# Designing a nanobody against a DUF4326 domain-containing protein

The target is a DUF4326 domain-containing protein from Cyanophyceae.

Target sequence: MIKVSNGYIVGWDAGHYIGRAGKGKKGSALANPFKLADTSNSEERDRVIAKYRRWLWQKIQEKDAAVMAELFYLKEQAIANELNLLCFCKQPTREVACHGDVIKSCLEWMIK

Starting nanobody, numbered sequentially along the chain: EVQLVESGGGLVQAGGSLRLSCVASGIDVESSLIAWYRQPPGNERDWVATIYDGNTGYADSVKGRFTVSRDNAKNTLYLQMNSLEPEDTATYYCWDALRGIWGQGTLVTVSS

This is the structural model for those sequences.
Amino acid sequence: MIKVSNGYIVGWDAGHYIGRAGKGKKGSALANPFKLADTSNSEERDRVIAKYRRWLWQKIQEKDAAVMAELFYLKEQAIANELNLLCFCKQPTREVACHGDVIKSCLEWMIK
Amino acid sequence: EVQLVESGGGLVQAGGSLRLSCVASGIDVESSLIAWYRQPPGNERDWVATIYDGNTGYADSVKGRFTVSRDNAKNTLYLQMNSLEPEDTATYYCWDALRGIWGQGTLVTVSS
């Protein structure tokens, strides 16, 4: 089972960090390179997530070494146990789209 | 059966160099995603470098100092490690991502 969770809520040791480098965290090769200017703007968020989906697909098609290594590593973790992808975005009180949702869908596709 | 056997580890002074080897059997390294990981004492395994379909990728901490390469005729990967620092001290593993197979590891100790 693959979950996407807010690391501030569940703890940063509760899974695998998928964000950019900073604040004492190593960046993930799966970090979203597209910035969200207004975190409350759902239309902008949807556009950014669509850009990320295309970007990730391109990385897979290119066989990018860092992206593919991290995807296969996470696939192995997801098969063996529950995998928790940690981001900054998810909220307990409402649906918030996140690049972690794209990664989750990608891993689920790789597992089939 | 698939096996990966690392070698070339040892004790080296800071600023020195080592070349690690990963000899594969039961797979072709040419068509595989093979990654080098390292596990520092008391820490989790960290990604170091990957070669996949001629593409290479490196962790930021090793870029410019480490080089991954392969010799398809010998079915072997190499990790050339230059300008070694004490922080590079770890057990180094090779990993076949497509089959989920880890080697046994080779210890590198960098003294100051």
């Amino acid at each position: 089972m693959i979950k996407v969770s807010n690391g501030y809520i569940v703890g940063w040791d509760a899974g695998h960090y998928i964000g950019r480098a900073g604040k004492g965290k190593k960046g993930s090769a799966l970090a979203n390179p597209f910035k969200l200017a207004d975190t409350s703007n759902s239309e902008e968020r949807d556009r950014v997530i669509a850009k990320y989906r295309r970007w990730l697909w391109q990385k897979i098609q290119e066989k990018d070494a860092a992206v593919m290594a991290e995807l296969f590593y996470l696939k192995e973790q997801a098969i063996a146990n529950e995998l928790n992808l940690l981001c900054f975005c998810k909220q307990p009180t409402r649906e918030v789209a996140c690049h972690g949702d794209v990664i989750k869908s990608c891993l689920e596709w790789m597992i089939k | 059966e698939v096996q990966l056997v690392e070698s070339g580890g040892g004790l080296v002074q800071a600023g020195g160099s080592l070349r690690l080897s990963c000899v594969a059997s039961g797979i072709d390294v040419e068509s595989s995603l093979i990654a080098w990981y390292r596990q520092p004492p008391g820490n989790e395994r960290d990604w170091v470098a990957t070669i996949y379909d001629g593409n290479t990728g490196y962790a930021d901490s090793v870029k410019g100092r480490f080089t991954v390469s392969r010799d398809n005729a010998k079915n072997t990967l190499y990790l050339q490690m230059n300008s070694l620092e004490p922080e590079d001290t770890a057990t180094y593993y090779c990993w076949d991502a497509l089959r989920g197979i880890w080697g046994q590891g080779t210890l590198v100790t960098v003294s100051s």

All structures and outcomes here are computed predictions, and none has been confirmed by experiment.

## Step 1

Problem: The starting nanobody is the first reference. What does threonine in place of Tyr52, in its CDR2 loop, do?

Solution: Predicted affinity falls sharply. Tyr52 rests against the target's Lys63 and Met68, whereas the threonine variant cannot be placed reliably on the target. Threonine is short and branches at the beta carbon, next to the backbone, so it may fail to reach those long side chains.

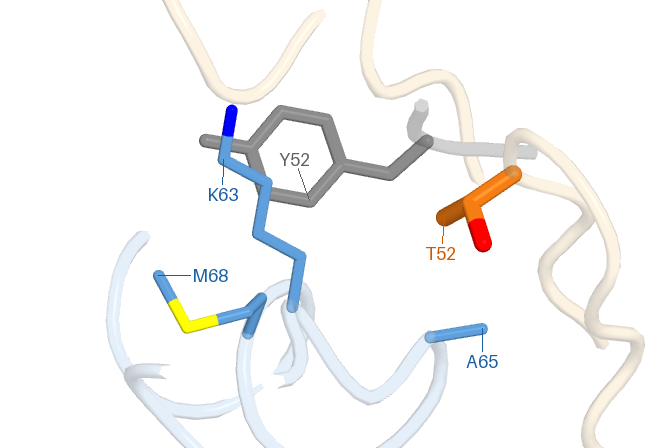
Threonine in place of Tyr52 near the target's Lys63, Ala65 and Met68, with the old side chain gray, the new one orange and target residues blue. Here and below, any dashes link polar atoms that lie close in one sampled model; a bond that most other predictions lack is treated as absent in the text.

## Step 2

Problem: How does the nanobody fare with methionine in place of Trp95 and tyrosine in place of Ala97, both in CDR3?

Solution: It is a much poorer predicted binder, with no dependable bound structure. In the reference, Trp95 lies against the target's Phe72 and Tyr73 and hydrogen-bonds to its Glu76, while the nanobody's Ala97 touches Phe72. Methionine has neither the ring nor its NH donor, and tyrosine may crowd the space alanine fills.

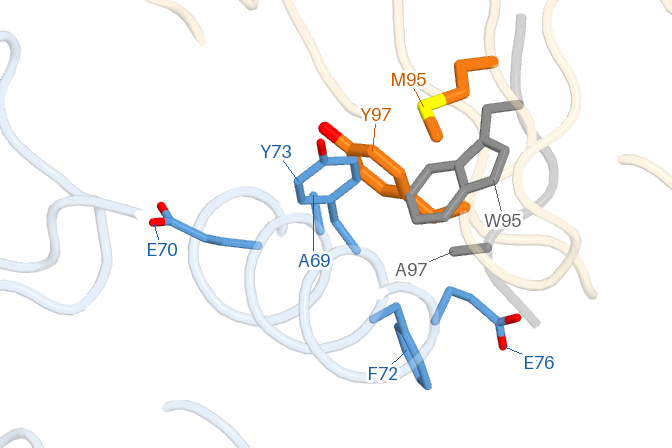
Methionine in place of Trp95 and tyrosine in place of Ala97, near the target's Phe72, Tyr73 and Glu76.

## Step 3

Problem: What if arginine in place of Trp95 accompanies tyrosine in place of Ala97?

Solution: This pair also scores far below the reference, and its position on the target is uncertain. Arginine could in principle pair with the target's Glu76, but it brings charge to an aromatic patch. Since both pairs include Tyr97, the loss cannot be pinned on position 95.

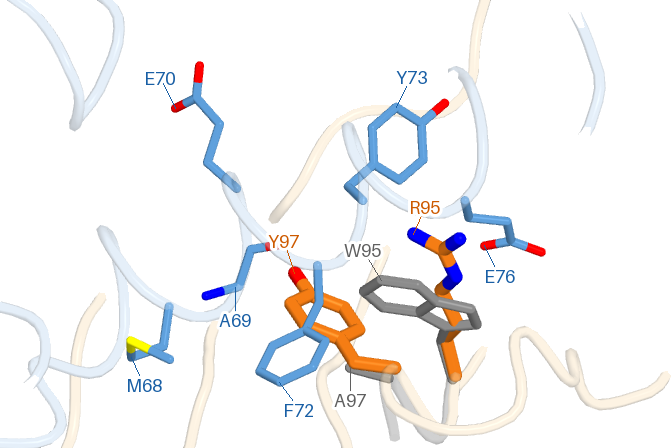
Arginine in place of Trp95 and tyrosine in place of Ala97, laid onto the reference pose near the target's Phe72, Tyr73 and Glu76.

## Step 4

Problem: How does isoleucine in place of the nanobody's Tyr52 compare?

Solution: Predicted binding is greatly reduced, and no trustworthy complex emerges. Isoleucine is more hydrophobic than threonine but shares its beta branch. Hydrophobicity alone therefore seems insufficient beside the target's Lys63 and Met68, where shape or reach may also matter.

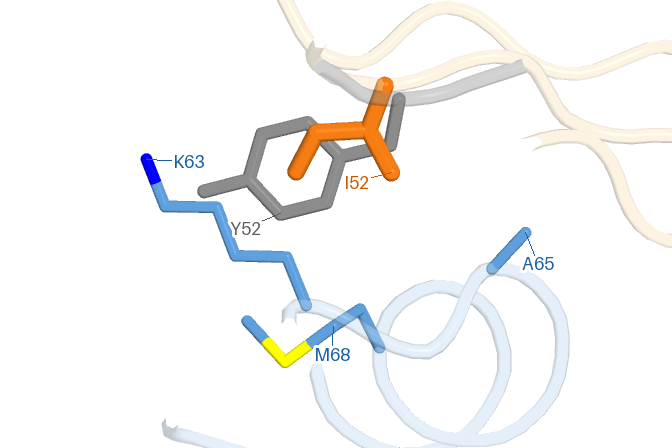
Isoleucine in place of Tyr52, near the target's Lys63, Ala65 and Met68.

## Step 5

Problem: What follows from tryptophan in place of Tyr52 together with histidine in place of Trp95?

Solution: The nanobody is predicted to bind far worse, and its docking is unresolved. Both positions stay aromatic but change size. Tryptophan may be too bulky beside the target's Lys63 and Met68, or histidine too small to cover its Phe72 and Tyr73 while reaching Glu76.

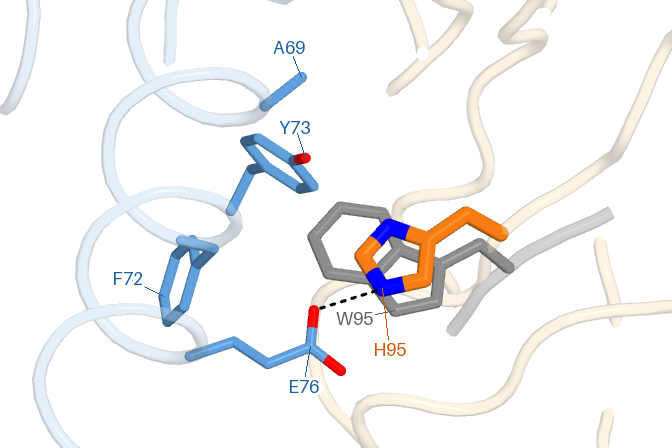
Histidine in place of Trp95, near the target's Phe72, Tyr73 and Glu76.

## Step 6

Problem: In CDR1, what is the effect of isoleucine in place of Leu33?

Solution: Predicted affinity falls steeply. Leu33 nestles against the target's Met68, Ala69 and Phe72, a hydrophobic patch on a helical surface, but the variant has no reliable placement. Because the two residues are isomers, the likely cause is the branch moving closer to the backbone. The starting design remains the reference.

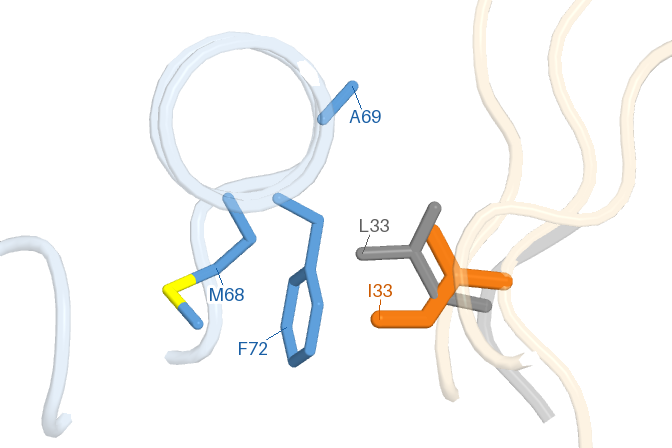
Isoleucine in place of Leu33, near the target's Met68, Ala69 and Phe72.

## Step 7

Problem: What happens with glutamate in place of Asp53 in CDR2 and tyrosine in place of Leu98 in CDR3?

Solution: Predicted binding is improved, and this design becomes the reference. Glu53 keeps the packing and salt bridge that aspartate made with the target's Lys63, and Tyr98 takes over leucine's contact with the target's Phe72. The nanobody's framework Trp47 also gains contact with the target's Ala69. A longer acid may meet the lysine more comfortably, and an aromatic ring may suit the phenylalanine, but their contributions cannot be separated.

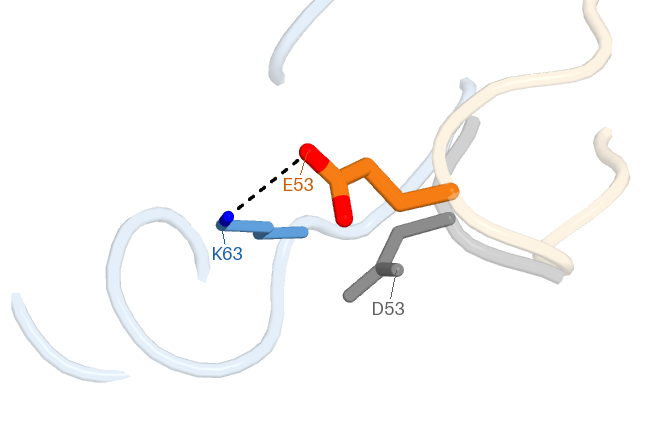
Glutamate in place of Asp53, beside the target's Lys63.

## Step 8

Problem: With Glu53 and Tyr98 carried forward, what does asparagine in place of Thr56, in CDR2, do?

Solution: The variant scores far below the reference and yields no credible bound pose. Thr56 only grazes the target's Ala65, so the contacts do not explain the loss. Threonine may help hold the loop in shape.

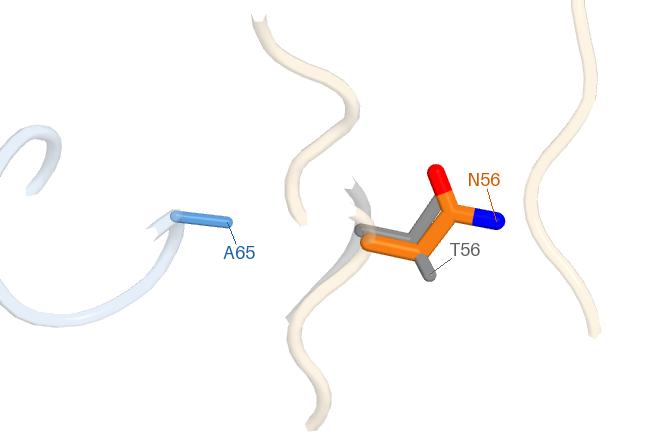
Asparagine in place of Thr56, near the target's Ala65.

## Step 9

Problem: How does CDR2 respond to serine in place of Thr50 and leucine in place of Tyr52?

Solution: Predicted affinity rises, and both replacements join the reference. Thr50 touched the target's Ala65 and Ala69; Ser50 gives up Ala69, stays against Ala65 and hydrogen-bonds to its backbone. Leu52 preserves tyrosine's contacts with the target's Lys63 and Met68. Elsewhere, the nanobody's Trp95 now packs against the target's Glu76, while its Trp47 loses Ala69.

Position 52 can evidently do without a ring, at least alongside Ser50. Leucine, like tyrosine, has no beta branch, which may distinguish it from threonine and isoleucine. The gain itself belongs to the pair.

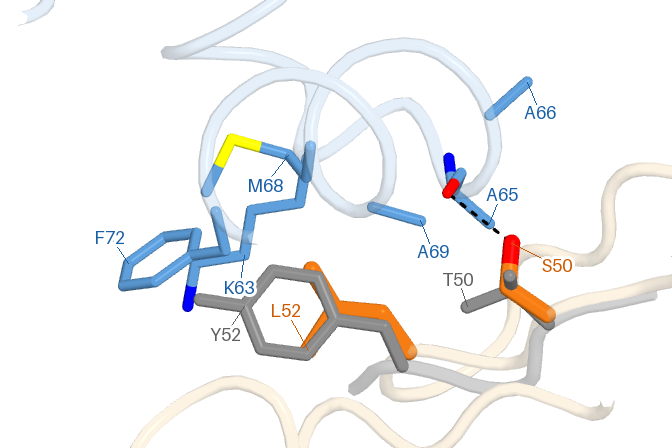
Serine in place of Thr50 and leucine in place of Tyr52, near the target's Lys63, Ala65, Met68 and Ala69.

## Step 10

Problem: What comes of proline in place of Ser50 with isoleucine in place of Thr56, both in CDR2?

Solution: The result is a far poorer predicted binder that cannot be docked with confidence. Proline lacks the hydroxyl that Ser50 offers the backbone of the target's Ala65, and it may distort the nanobody's own backbone. Ile56 could contribute too, since changing that position alone was costly in step 8.

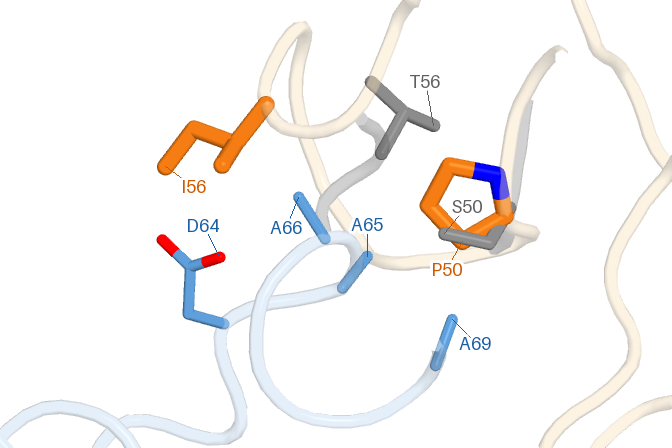
Proline in place of Ser50 and isoleucine in place of Thr56, laid onto the reference pose near the target's Ala65, Ala66 and Ala69.

## Step 11

Problem: Where do threonine in place of Ser50 and tryptophan in place of Tyr98 leave the nanobody?

Solution: It is predicted to bind much worse. Thr50 again touches the target's Ala65 and Ala69, but the hydrogen bond to the Ala65 backbone disappears. Trp98 meets the target's Phe72, as tyrosine did. The lost bond is a plausible cause, though earlier references managed with Thr50, and the larger ring at 98 may share responsibility.

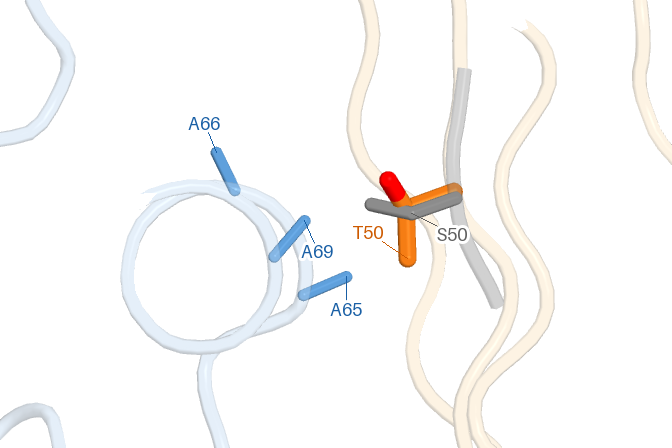
Threonine in place of Ser50, near the target's Ala65, Ala66 and Ala69.

## Step 12

Problem: What is the effect of tryptophan in place of Asn55 in CDR2 and valine in place of Gly100 in CDR3?

Solution: Predicted binding is severely reduced, leaving the bound arrangement unclear. Asn55 hydrogen-bonds to the backbone of the target's Glu62 and Lys63, a close polar fit that a bulky indole is unlikely to reproduce. Gly100 only brushes the target's Glu76, and valine would put a nonpolar group near that charge. Either change could be responsible.

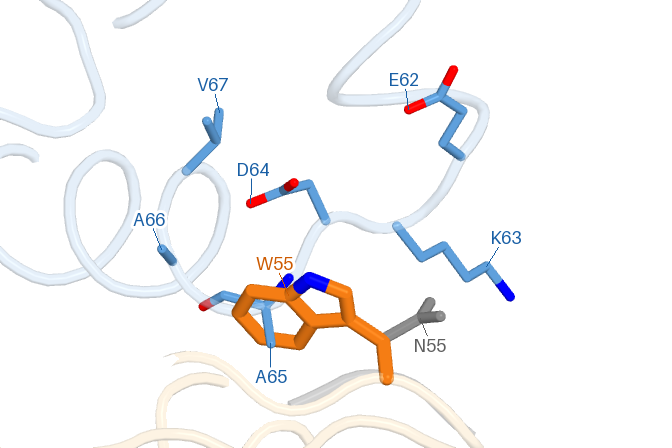
Tryptophan in place of Asn55, laid onto the reference pose near the target's Glu62, Lys63 and Asp64.

## Step 13

Problem: How does the nanobody do with isoleucine in place of Leu33 and aspartate in place of Gly100?

Solution: It scores far below the reference, without a convincing complex. Ile33 was already damaging alone, perhaps by fitting poorly against the target's Met68, Ala69 and Phe72. Asp100 might also repel the target's Glu76, but this pair cannot establish that.

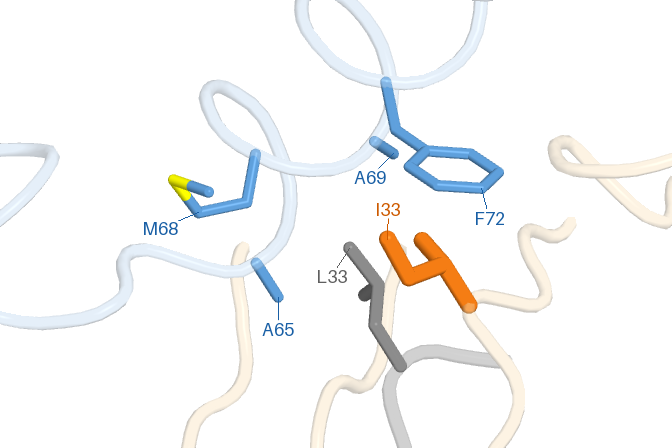
Isoleucine in place of Leu33, near the target's Ala65, Met68, Ala69 and Phe72.

## Step 14

Problem: What do isoleucine in place of Leu52 and asparagine in place of Glu53 do in CDR2?

Solution: Predicted affinity falls a long way. Ile52 keeps the target's Lys63 but trades Met68 for Ala65. Neutral Asn53 loses the salt bridge and scarcely reaches Lys63. The nanobody's Trp47 regains the target's Ala69, which evidently does not compensate. Both replacements plausibly hurt, and the shift at 52 fits the idea that a beta-branched residue struggles to reach Met68.

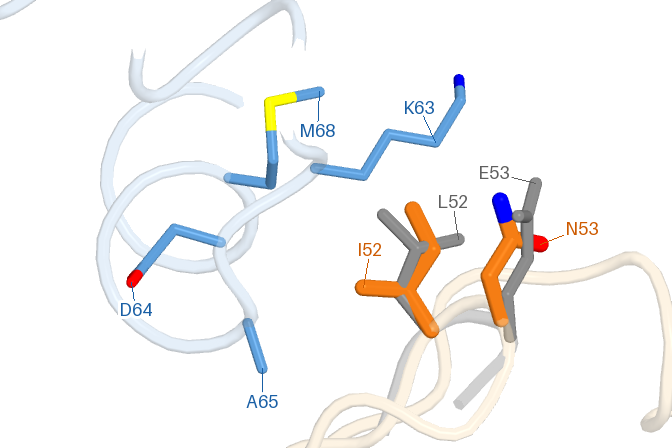
Isoleucine in place of Leu52 and asparagine in place of Glu53, near the target's Lys63, Ala65 and Met68.

## Step 15

Problem: What does serine in place of Gly100, in CDR3, do on its own?

Solution: The variant is a better predicted binder and becomes the reference. Where glycine hardly met the target's Glu76, serine forms a hydrogen bond to it. A small, neutral hydroxyl suits a carboxylate, and as the only replacement here, Ser100 earns the credit. Valine and aspartate, each tried with another change, offer no such side-chain donor.

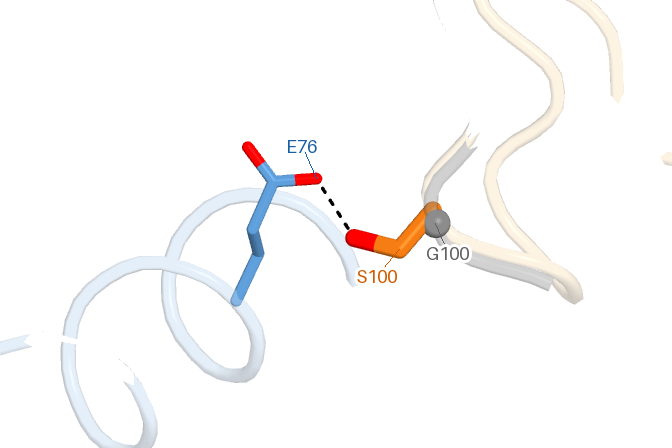
Serine in place of Gly100, beside the target's Glu76.

## Step 16

Problem: With Ser100 carried forward, what results from isoleucine in place of Leu33 and serine in place of Gly57, in CDR2?

Solution: Predicted binding is greatly reduced. Ile33 retains leucine's contacts with the target's Met68, Ala69 and Phe72. Ser57 presses against the target's Ala65 and Ala66, which glycine only skimmed, and hydrogen-bonds to the Ala66 backbone. The nanobody's Leu52 gains packing on Ala65, and its Ser100 on the target's Glu76.

However, the nanobody's Trp95 and Trp102 lose their hydrogen bonds to Glu76, and Trp95 no longer packs against it. A shift in the binding pose may thus cost more than the new contacts provide. With Ile33 present, Ser57 cannot be judged separately.

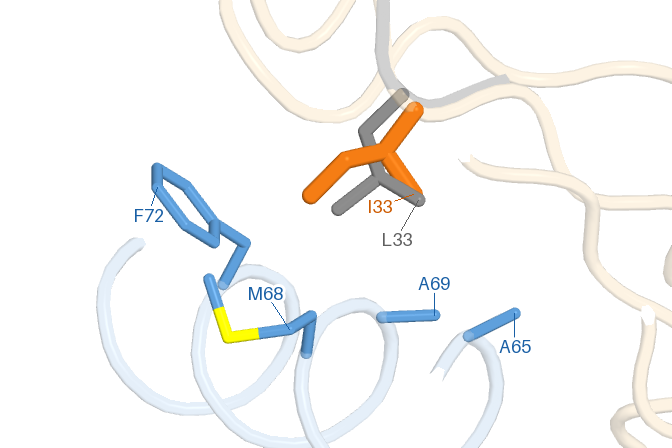
Isoleucine in place of Leu33, shown with the target's Ala65, Met68, Ala69 and Phe72.

## What this target wants

The best design comes from step 15 and carries Ser50, Leu52, Glu53, Tyr98 and Ser100. It is predicted to bind far better than the starting nanobody, with a confidently modelled interface.

Final nanobody: EVQLVESGGGLVQAGGSLRLSCVASGIDVESSLIAWYRQPPGNERDWVASILEGNTGYADSVKGRFTVSRDNAKNTLYLQMNSLEPEDTATYYCWDAYRSIWGQGTLVTVSS

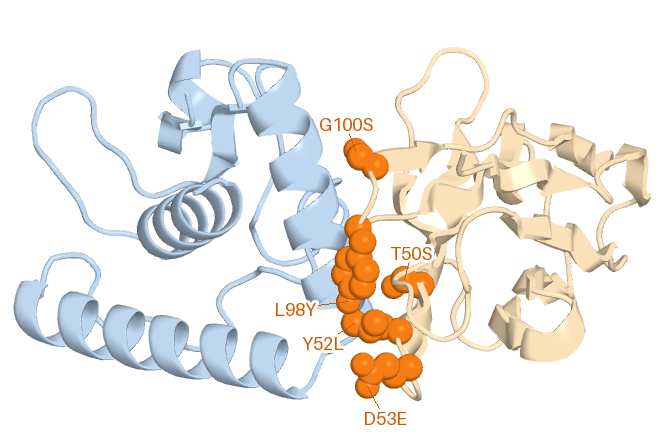
The final complex, with the target pale blue, the nanobody pale orange and the side chains that differ from the start as orange spheres.

On the target's helical patch of Met68, Ala69, Phe72 and Tyr73, the predictions favor hydrophobic side chains of the right shape: the nanobody's Leu33, Trp95, small Ala97 and Tyr98. Framework residues Tyr37 and Trp102 add packing against the target's Tyr73, and Trp47 against its Ala66, while the nanobody's Asp46 pairs with the target's Lys26. None of these framework positions was varied.

Around the target's Lys63 and Ala65, the predictions favor leucine at nanobody position 52, an acid at 53, and the small polar Ser50 and Asn55 to bond with the target's backbone. At the target's Glu76 they favor neutral hydrogen-bond donors, supplied by the nanobody's Trp95, Ser100 and Trp102.

The clearest replacements to avoid, each tested alone, are isoleucine at 33, threonine or isoleucine at 52, and asparagine at 56. The predictions also disfavor, with evidence only from pairs, replacing Trp95 or Asn55, enlarging Ala97 or Tyr98, neutralizing position 53, and putting proline at 50 or valine or aspartate at 100.